Q: What is the target?

A: It is pyridoxamine 5'-phosphate oxidase from Actinomycetes, possibly just one domain of it.

Q: Here is the target sequence: MKLEILGAGECFRLLGTAELGRIAYTDEALPAVVPVNFVLHNRCIVFRTGEGGKLTAAVRNAVVAFEADDFDARARTGWSVTAVGYARVVRGSVERAELAGLGLRPWAPGKQGDFVVIVPEILQGRRIPDPGRPAVNGHSGNPLRQEQFGDRSPWRRGDG

And here is the starting design, a 63-residue minibinder: SRADRDLKKMEKPFEELAKEMREIDGSTDEEVEERYKKNRRALLHIFLGLGIINREQLEDYLS

Folding the sequences together gives this model.
Amino acid sequence: MKLEILGAGECFRLLGTAELGRIAYTDEALPAVVPVNFVLHNRCIVFRTGEGGKLTAAVRNAVVAFEADDFDARARTGWSVTAVGYARVVRGSVERAELAGLGLRPWAPGKQGDFVVIVPEILQGRRIPDPGRPAVNGHSGNPLRQEQFGDRSPWRRGDG
Amino acid sequence: SRADRDLKKMEKPFEELAKEMREIDGSTDEEVEERYKKNRRALLHIFLGLGIINREQLEDYLS
């Protein structure tokens, strides 16, 4: 089964279909990965953080990686998109009100939390196509991004 | 090199980061410098993981 390398437009389209992703960042010199509910808004990744401030403080003004995927284990098809960019914490009341309208659920009941916006600077996407679906051959991405993703697969191969 | 161009495009200039952190968070110059260094280190390790640079290039950039 051959991986399809995705252009930026398809990466954004797929991100728009998903609701769960992961933030990878550095927390006190250690790597950390945390799941988040997110939406794609104006080509930016937006999510809410929980109370406590630790995730918010760790990602504020930081370079982070974000990953979302959707895999159908029965069909053995799916996609993965990784975004790298700067995260910022939203503080202005007008922007907070706009983002509050996006339908993101609070991290916990009764907790306000913060909004975090990631501006993707690098997008890399891959897909294992469904056998009953025509392959999409177009891409518009950076050749380095496509090449790099082709050697790294989140999907296991066979019984290896 | 291509890695140099990608790093330059992705890396936020120090003065831009400083302005944002001071105006929004009231950060000190020391806090800005530490964030800048952390961001550069993070970018280089992400580039390694994505295959944009190899281990030798990472060591050169971090030296």

Where does it sit?

A: Two binder helices lie against a site made mostly of strands. There the target offers nonpolar Val63, Val84 and Ile122, aromatic Tyr86, and polar Asn61 and Gln124, with Arg60 and Arg91 on loops. All structures and binding outcomes here are computed, not measured.

Q: The start is the running best. What happens when its Asn39 goes to Gly and Ile52 to Val?

A: Predicted affinity falls. Asn39, on helix 2, hydrogen-bonds to the target backbone at Asn61 and Val63, while Ile52, on a loop, only grazes target Ile122. The variant has no reliable placement. Glycine cannot make those side-chain bonds, a likely cause, though the edits are not separated.

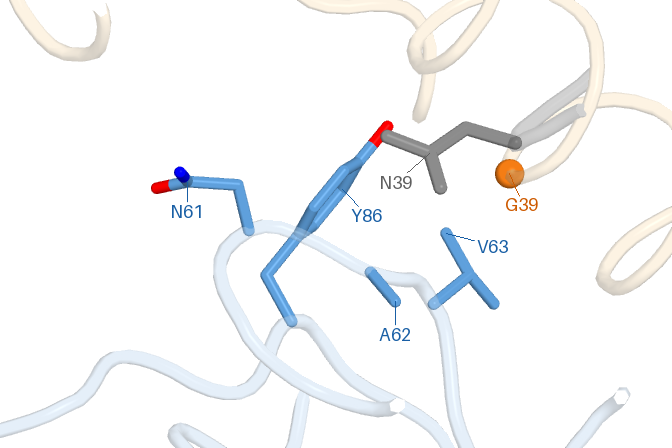
Asn39 to Gly, with the old side chain gray, the new residue orange, and target Asn61, Ala62, Val63 and Tyr86 blue. Dashes in these pictures mark polar contacts in a single prediction; a bond that most other predictions lack is treated as absent in the text.

Q: What about Glu23 to Asp with Ile46 to Glu?

A: This step is predicted to impair binding severely, leaving the pose uncertain. Glu23, on helix 1, has no lasting target contact, but Ile46, on helix 2, rests on target Val84. A charge against that nonpolar surface is the likelier problem.

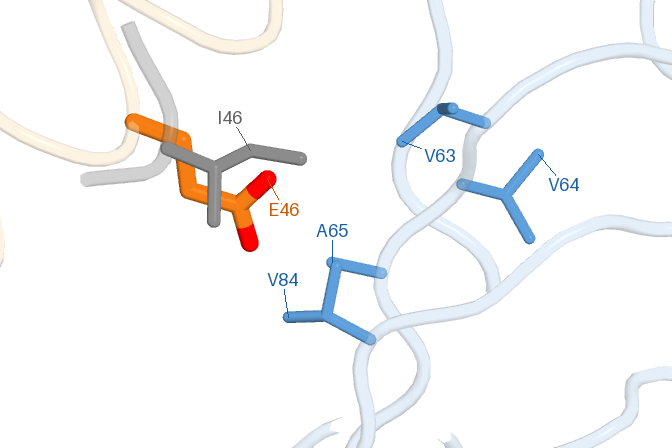
Ile46 to Glu beside target Val63, Val64, Ala65 and Val84.

Q: And Met21 to Lys alone?

A: Predicted affinity falls sharply. Met21, on helix 1, lies against target Asn61, and with lysine no dependable pose emerges. Losing methionine's nonpolar packing may hurt, and nearby target Arg60 may also repel the new charge.

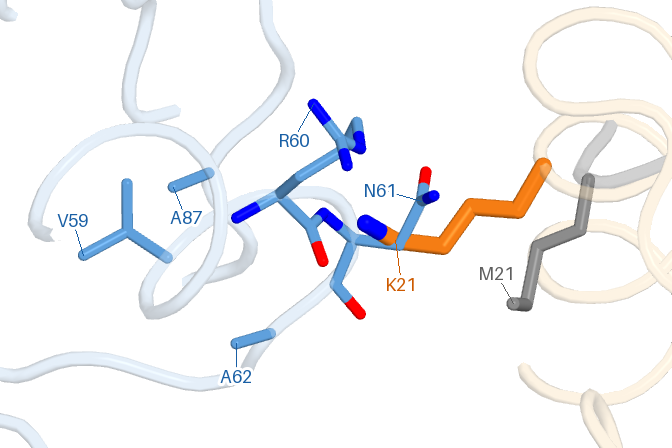
Met21 to Lys near target Arg60, Asn61 and Ala62.

Q: How does Lys12 to Val fare?

A: It is predicted to diminish binding. Lys12, on helix 1, leans on target Tyr86 and forms a backbone hydrogen bond with it. Valine's contacts are uncertain, but a side chain that branches next to the backbone suits helices poorly and could disturb that arrangement.

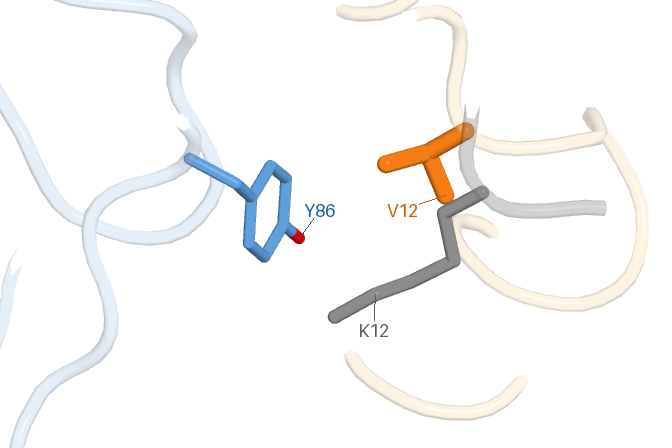
Lys12 to Val beside target Tyr86.

Q: Suppose the edits are Asn39 to Gln and Phe47 to Glu?

A: Together they are predicted to impair binding greatly, and the binder finds no clear position. Glutamine may be too long for Asn39's bonds to the target backbone, while glutamate replaces a helix 2 ring that covers target Ile122. Either or both could be responsible.

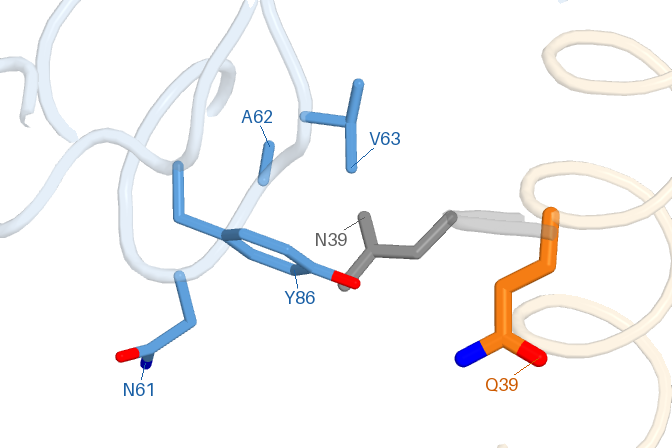
Asn39 to Gln with target Asn61, Ala62, Val63 and Tyr86.

Q: What does Met21 to His do?

A: Predicted affinity falls, though less than with lysine. The new contacts cannot be assigned. A rigid, polar ring probably fits against target Asn61 less well than flexible methionine.

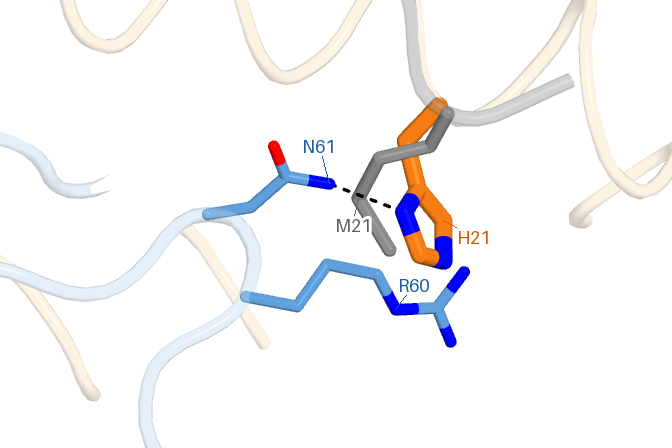
Met21 to His near target Arg60 and Asn61.

Q: And Ile46 to Glu with Leu50 to Glu?

A: The pair is predicted to diminish binding strongly. These helix 2 residues originally meet target Val84 and Gln124, respectively, and the variant has no trustworthy pose. Burying carboxylates means stripping away their water, a cost that could explain both steps containing Glu46.

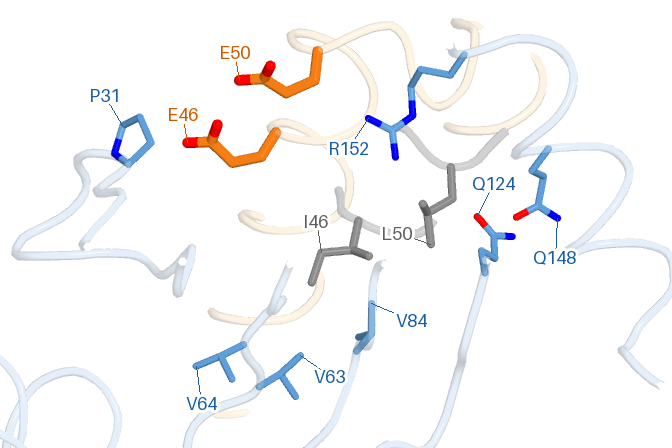
Ile46 to Glu and Leu50 to Glu near target Val63, Val84 and Gln124.

Q: What comes of Lys12 to Ile?

A: Predicted affinity falls steeply. No reliable pose shows whether the contacts with target Tyr86 survive. Isoleucine branches as valine does, so the same helix strain may apply, but the contacts do not explain the larger loss.

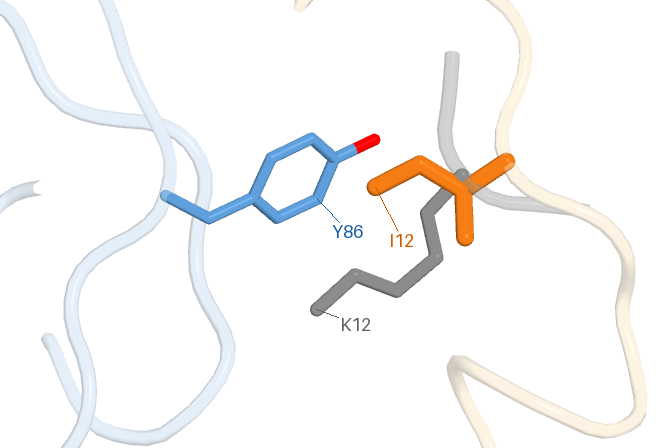
Lys12 to Ile beside target Tyr86.

Q: How about Asn39 to Met?

A: That edit alone is predicted to impair binding severely, with the placement unresolved. Methionine lacks the amide that bonds to the target backbone at Asn61 and Val63. This suggests a need for a short polar group, consistent with the glycine and glutamine variants.

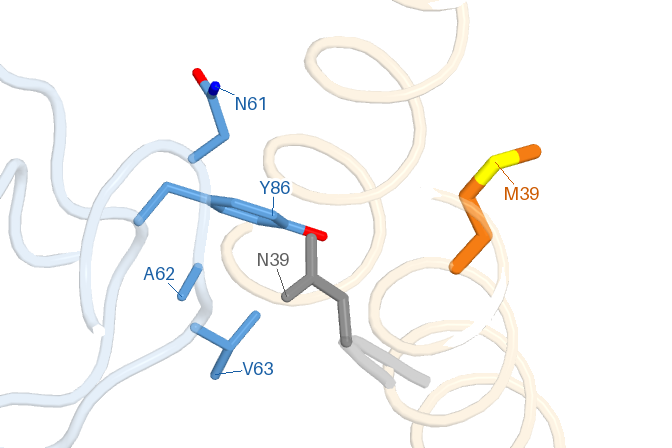
Asn39 to Met among target Asn61, Ala62, Val63 and Tyr86.

Q: What of Asp6 to Ile with Asn39 to Val?

A: There is a large fall in predicted affinity, and no settled pose. Asp6, on helix 1, makes no stable target contact in the running best, so suspicion rests on losing Asn39's hydrogen bonds again.

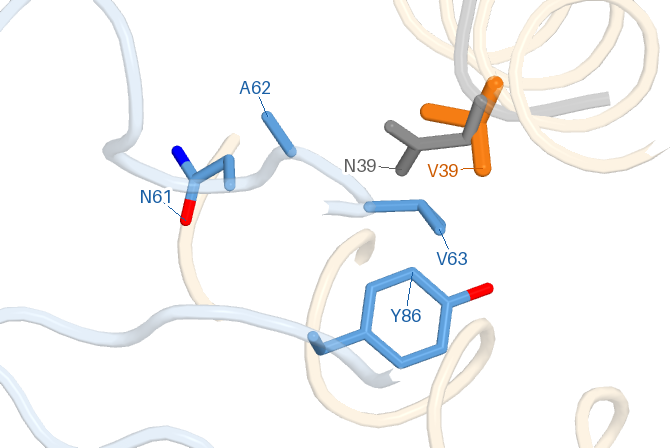
Asn39 to Val with target Asn61, Ala62, Val63 and Tyr86.

Q: And Arg2 to His with Met21 to Asn?

A: This step is predicted to diminish binding. Arg2, on helix 1, has no persistent target partner here, whereas Met21 touches target Asn61. The new contacts are unknown, but the result fits the idea that more polar residues replace methionine poorly in this design.

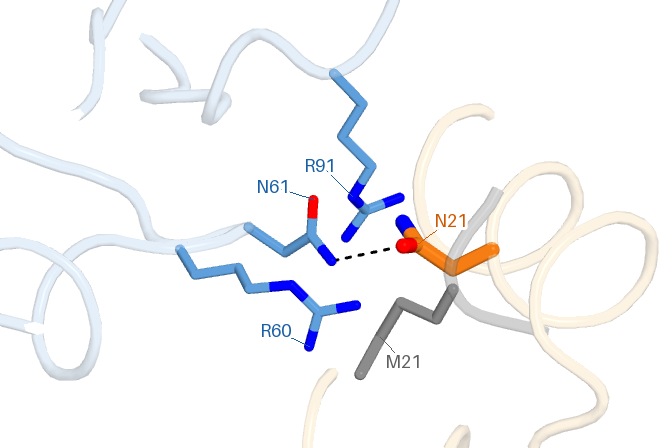
Met21 to Asn near target Arg60, Asn61 and Arg91.

Q: What follows from Glu11 to Gly and Leu43 to Tyr?

A: Predicted affinity falls a long way, and the pose becomes doubtful. Glu11, on helix 1, only brushes target Tyr86, while Leu43, on helix 2, sits on target Val63. Tyrosine may crowd that spot, and glycine may loosen helix 1.

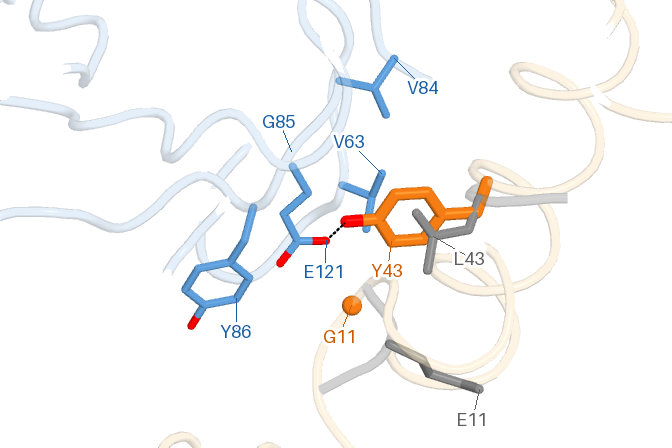
Leu43 to Tyr and Glu11 to Gly with target Val63, Val84, Tyr86 and Glu121.

Q: How does Arg35 to Trp turn out?

A: It is predicted to impair binding greatly. Arg35, on helix 2, lies along target Asn61 and Ala62. The variant cannot be placed reliably, perhaps because a broad, stiff ring does not fit where a flexible chain does.

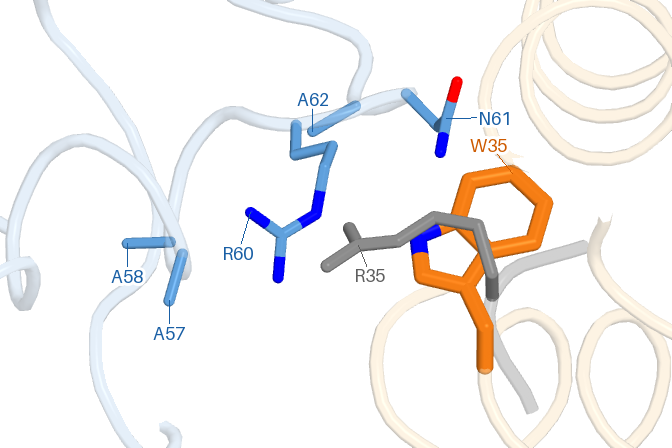
Arg35 to Trp near target Arg60, Asn61 and Ala62.

Q: And Ile52 to Tyr?

A: Predicted affinity is about unchanged, so the start remains the running best. This loop position trades a faint touch on target Ile122 for packing against target Trp155. The pose shifts, bringing binder Asp6 to Trp155 too but taking binder Phe47 off Ile122. Gains and losses may cancel.

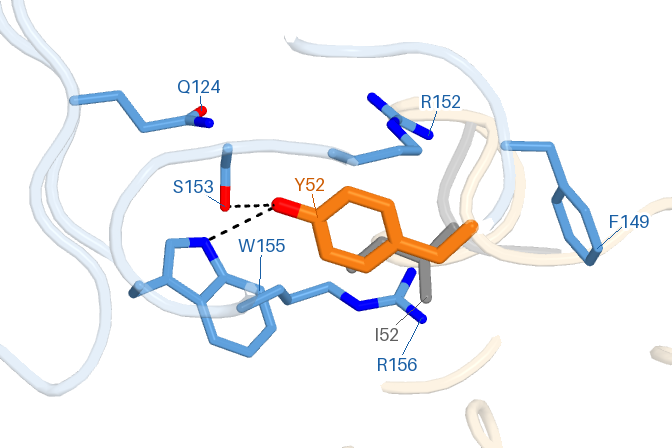
Ile52 to Tyr with target Gln124, Phe149, Arg152 and Trp155.

Q: What about Glu11 to Trp with Arg35 to Leu?

A: The pair is predicted to boost binding greatly, and both edits enter the running best. Trp11 holds no steady contact, where glutamate skimmed target Tyr86. Leu35 keeps arginine's contact with target Asn61 but not Ala62.

The binder also shifts. Its Arg2 hydrogen-bonds to target Gln124, Asp6 meets target Ile122, and Met10 leaves target Val84 and gains a backbone hydrogen bond with target Tyr86. Binder Lys12 loses its hold on Tyr86. A smaller, uncharged residue near target Arg60 may allow this reseating, though this step alone cannot credit either edit.

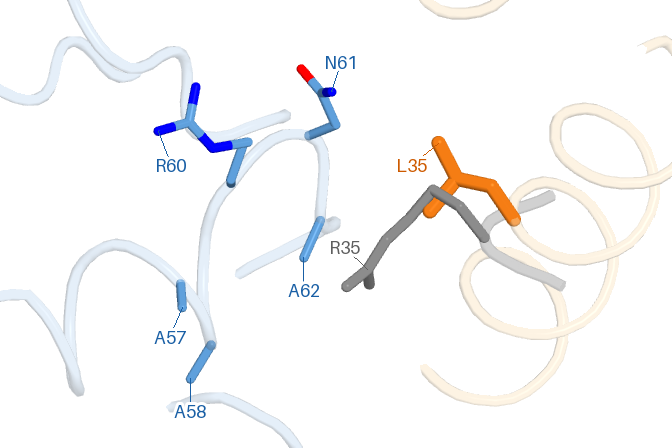
Arg35 to Leu near target Arg60, Asn61 and Ala62.

Q: From there, what does Phe14 to Trp do?

A: Predicted affinity falls sharply. Phe14, on helix 1, presses against target Tyr86 in the running best. Tryptophan yields no convincing pose, suggesting too little room for a larger ring.

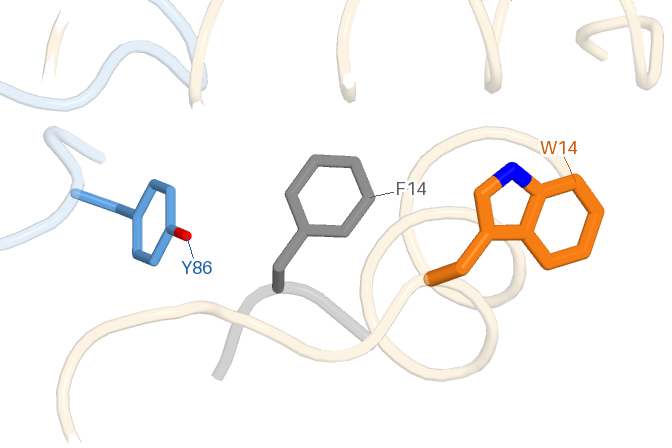
Phe14 to Trp beside target Tyr86.

Q: And Trp11 to Glu?

A: Predicted affinity rises, and this return to the original residue is kept in the running best. Neither side chain has a steady target contact, so contacts do not explain the gain. Glutamate may simply suit an exposed helix surface better.

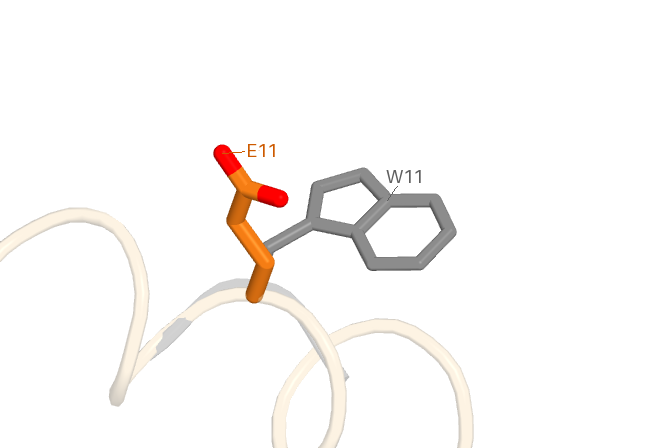
Trp11 to Glu, with no target residue close enough to be drawn.

Q: What happens with Asp6 to Pro and Lys9 to Leu?

A: They are predicted to diminish binding, and neither is kept. On helix 1, Asp6 rests on target Ile122, and Lys9 lightly touches target Glu121 and Ile122. In the shifted pose, both new residues meet target Trp155 instead, and Leu9 also reaches target Arg157. Binder Met21 and Ile52 pick up target Asn61 and Trp155, respectively. Those additions may not offset leaving Ile122 or putting proline in a helix.

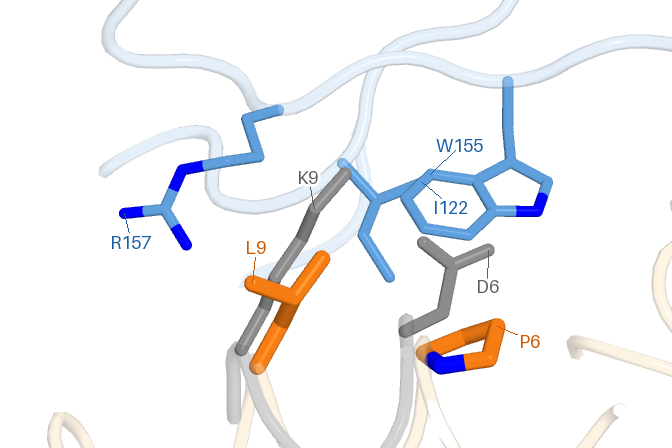
Asp6 to Pro and Lys9 to Leu with target Ile122, Trp155 and Arg157.

Q: Which design is best overall?

A: It is this one: SRADRDLKKMEKPFEELAKEMREIDGSTDEEVEELYKKNRRALLHIFLGLGIINREQLEDYLS

With Glu11 restored, it differs from the start only by Arg35 to Leu, so that edit accounts for the large rise in predicted affinity. Its interface is modelled with confidence.

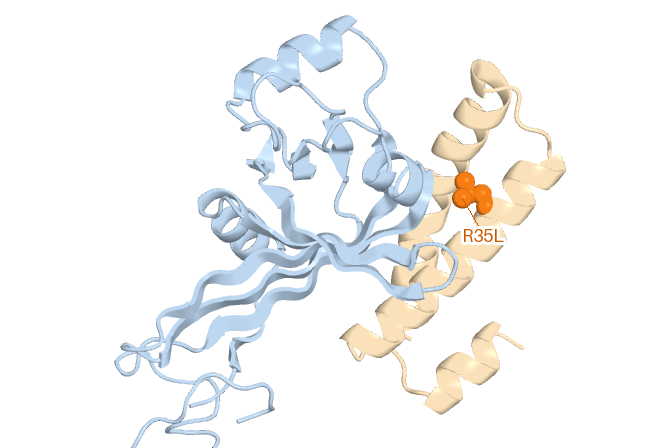
The whole final complex, target pale blue and binder pale orange, with the Arg35 to Leu side chain as orange spheres.

Q: So what does this target want from a binder?

A: The predictions favor a nonpolar face around a precise polar anchor. On helix 2, Asn39 supplies a short amide for the target backbone at Asn61 and Val63. Leu43 covers target Val63, Ile46 target Ala65 and Val84, and Phe47 target Ile122. Leu50 meets target Thr82 and forms a backbone hydrogen bond with target Gln124. At binder position 35, leucine is favored over arginine and tryptophan.

On helix 1, nonpolar Met10, Pro13, Phe14 and Leu17 gather around target Tyr86, and Asp6 lies against target Ile122. Binder Arg2 hydrogen-bonds to target Gln124, and binder Asp25 forms salt bridges with target Arg60 and Arg91.

In the binder, the predictions disfavor replacing Asn39 or enlarging Phe14. On the weaker evidence of paired edits, they also disfavor glutamate at 46, 47 or 50, tyrosine at 43 and proline at 6. Lys12 and Met21 are preferred to the replacements tried, though only the starting design tests this, and neither is a main contact in the final one.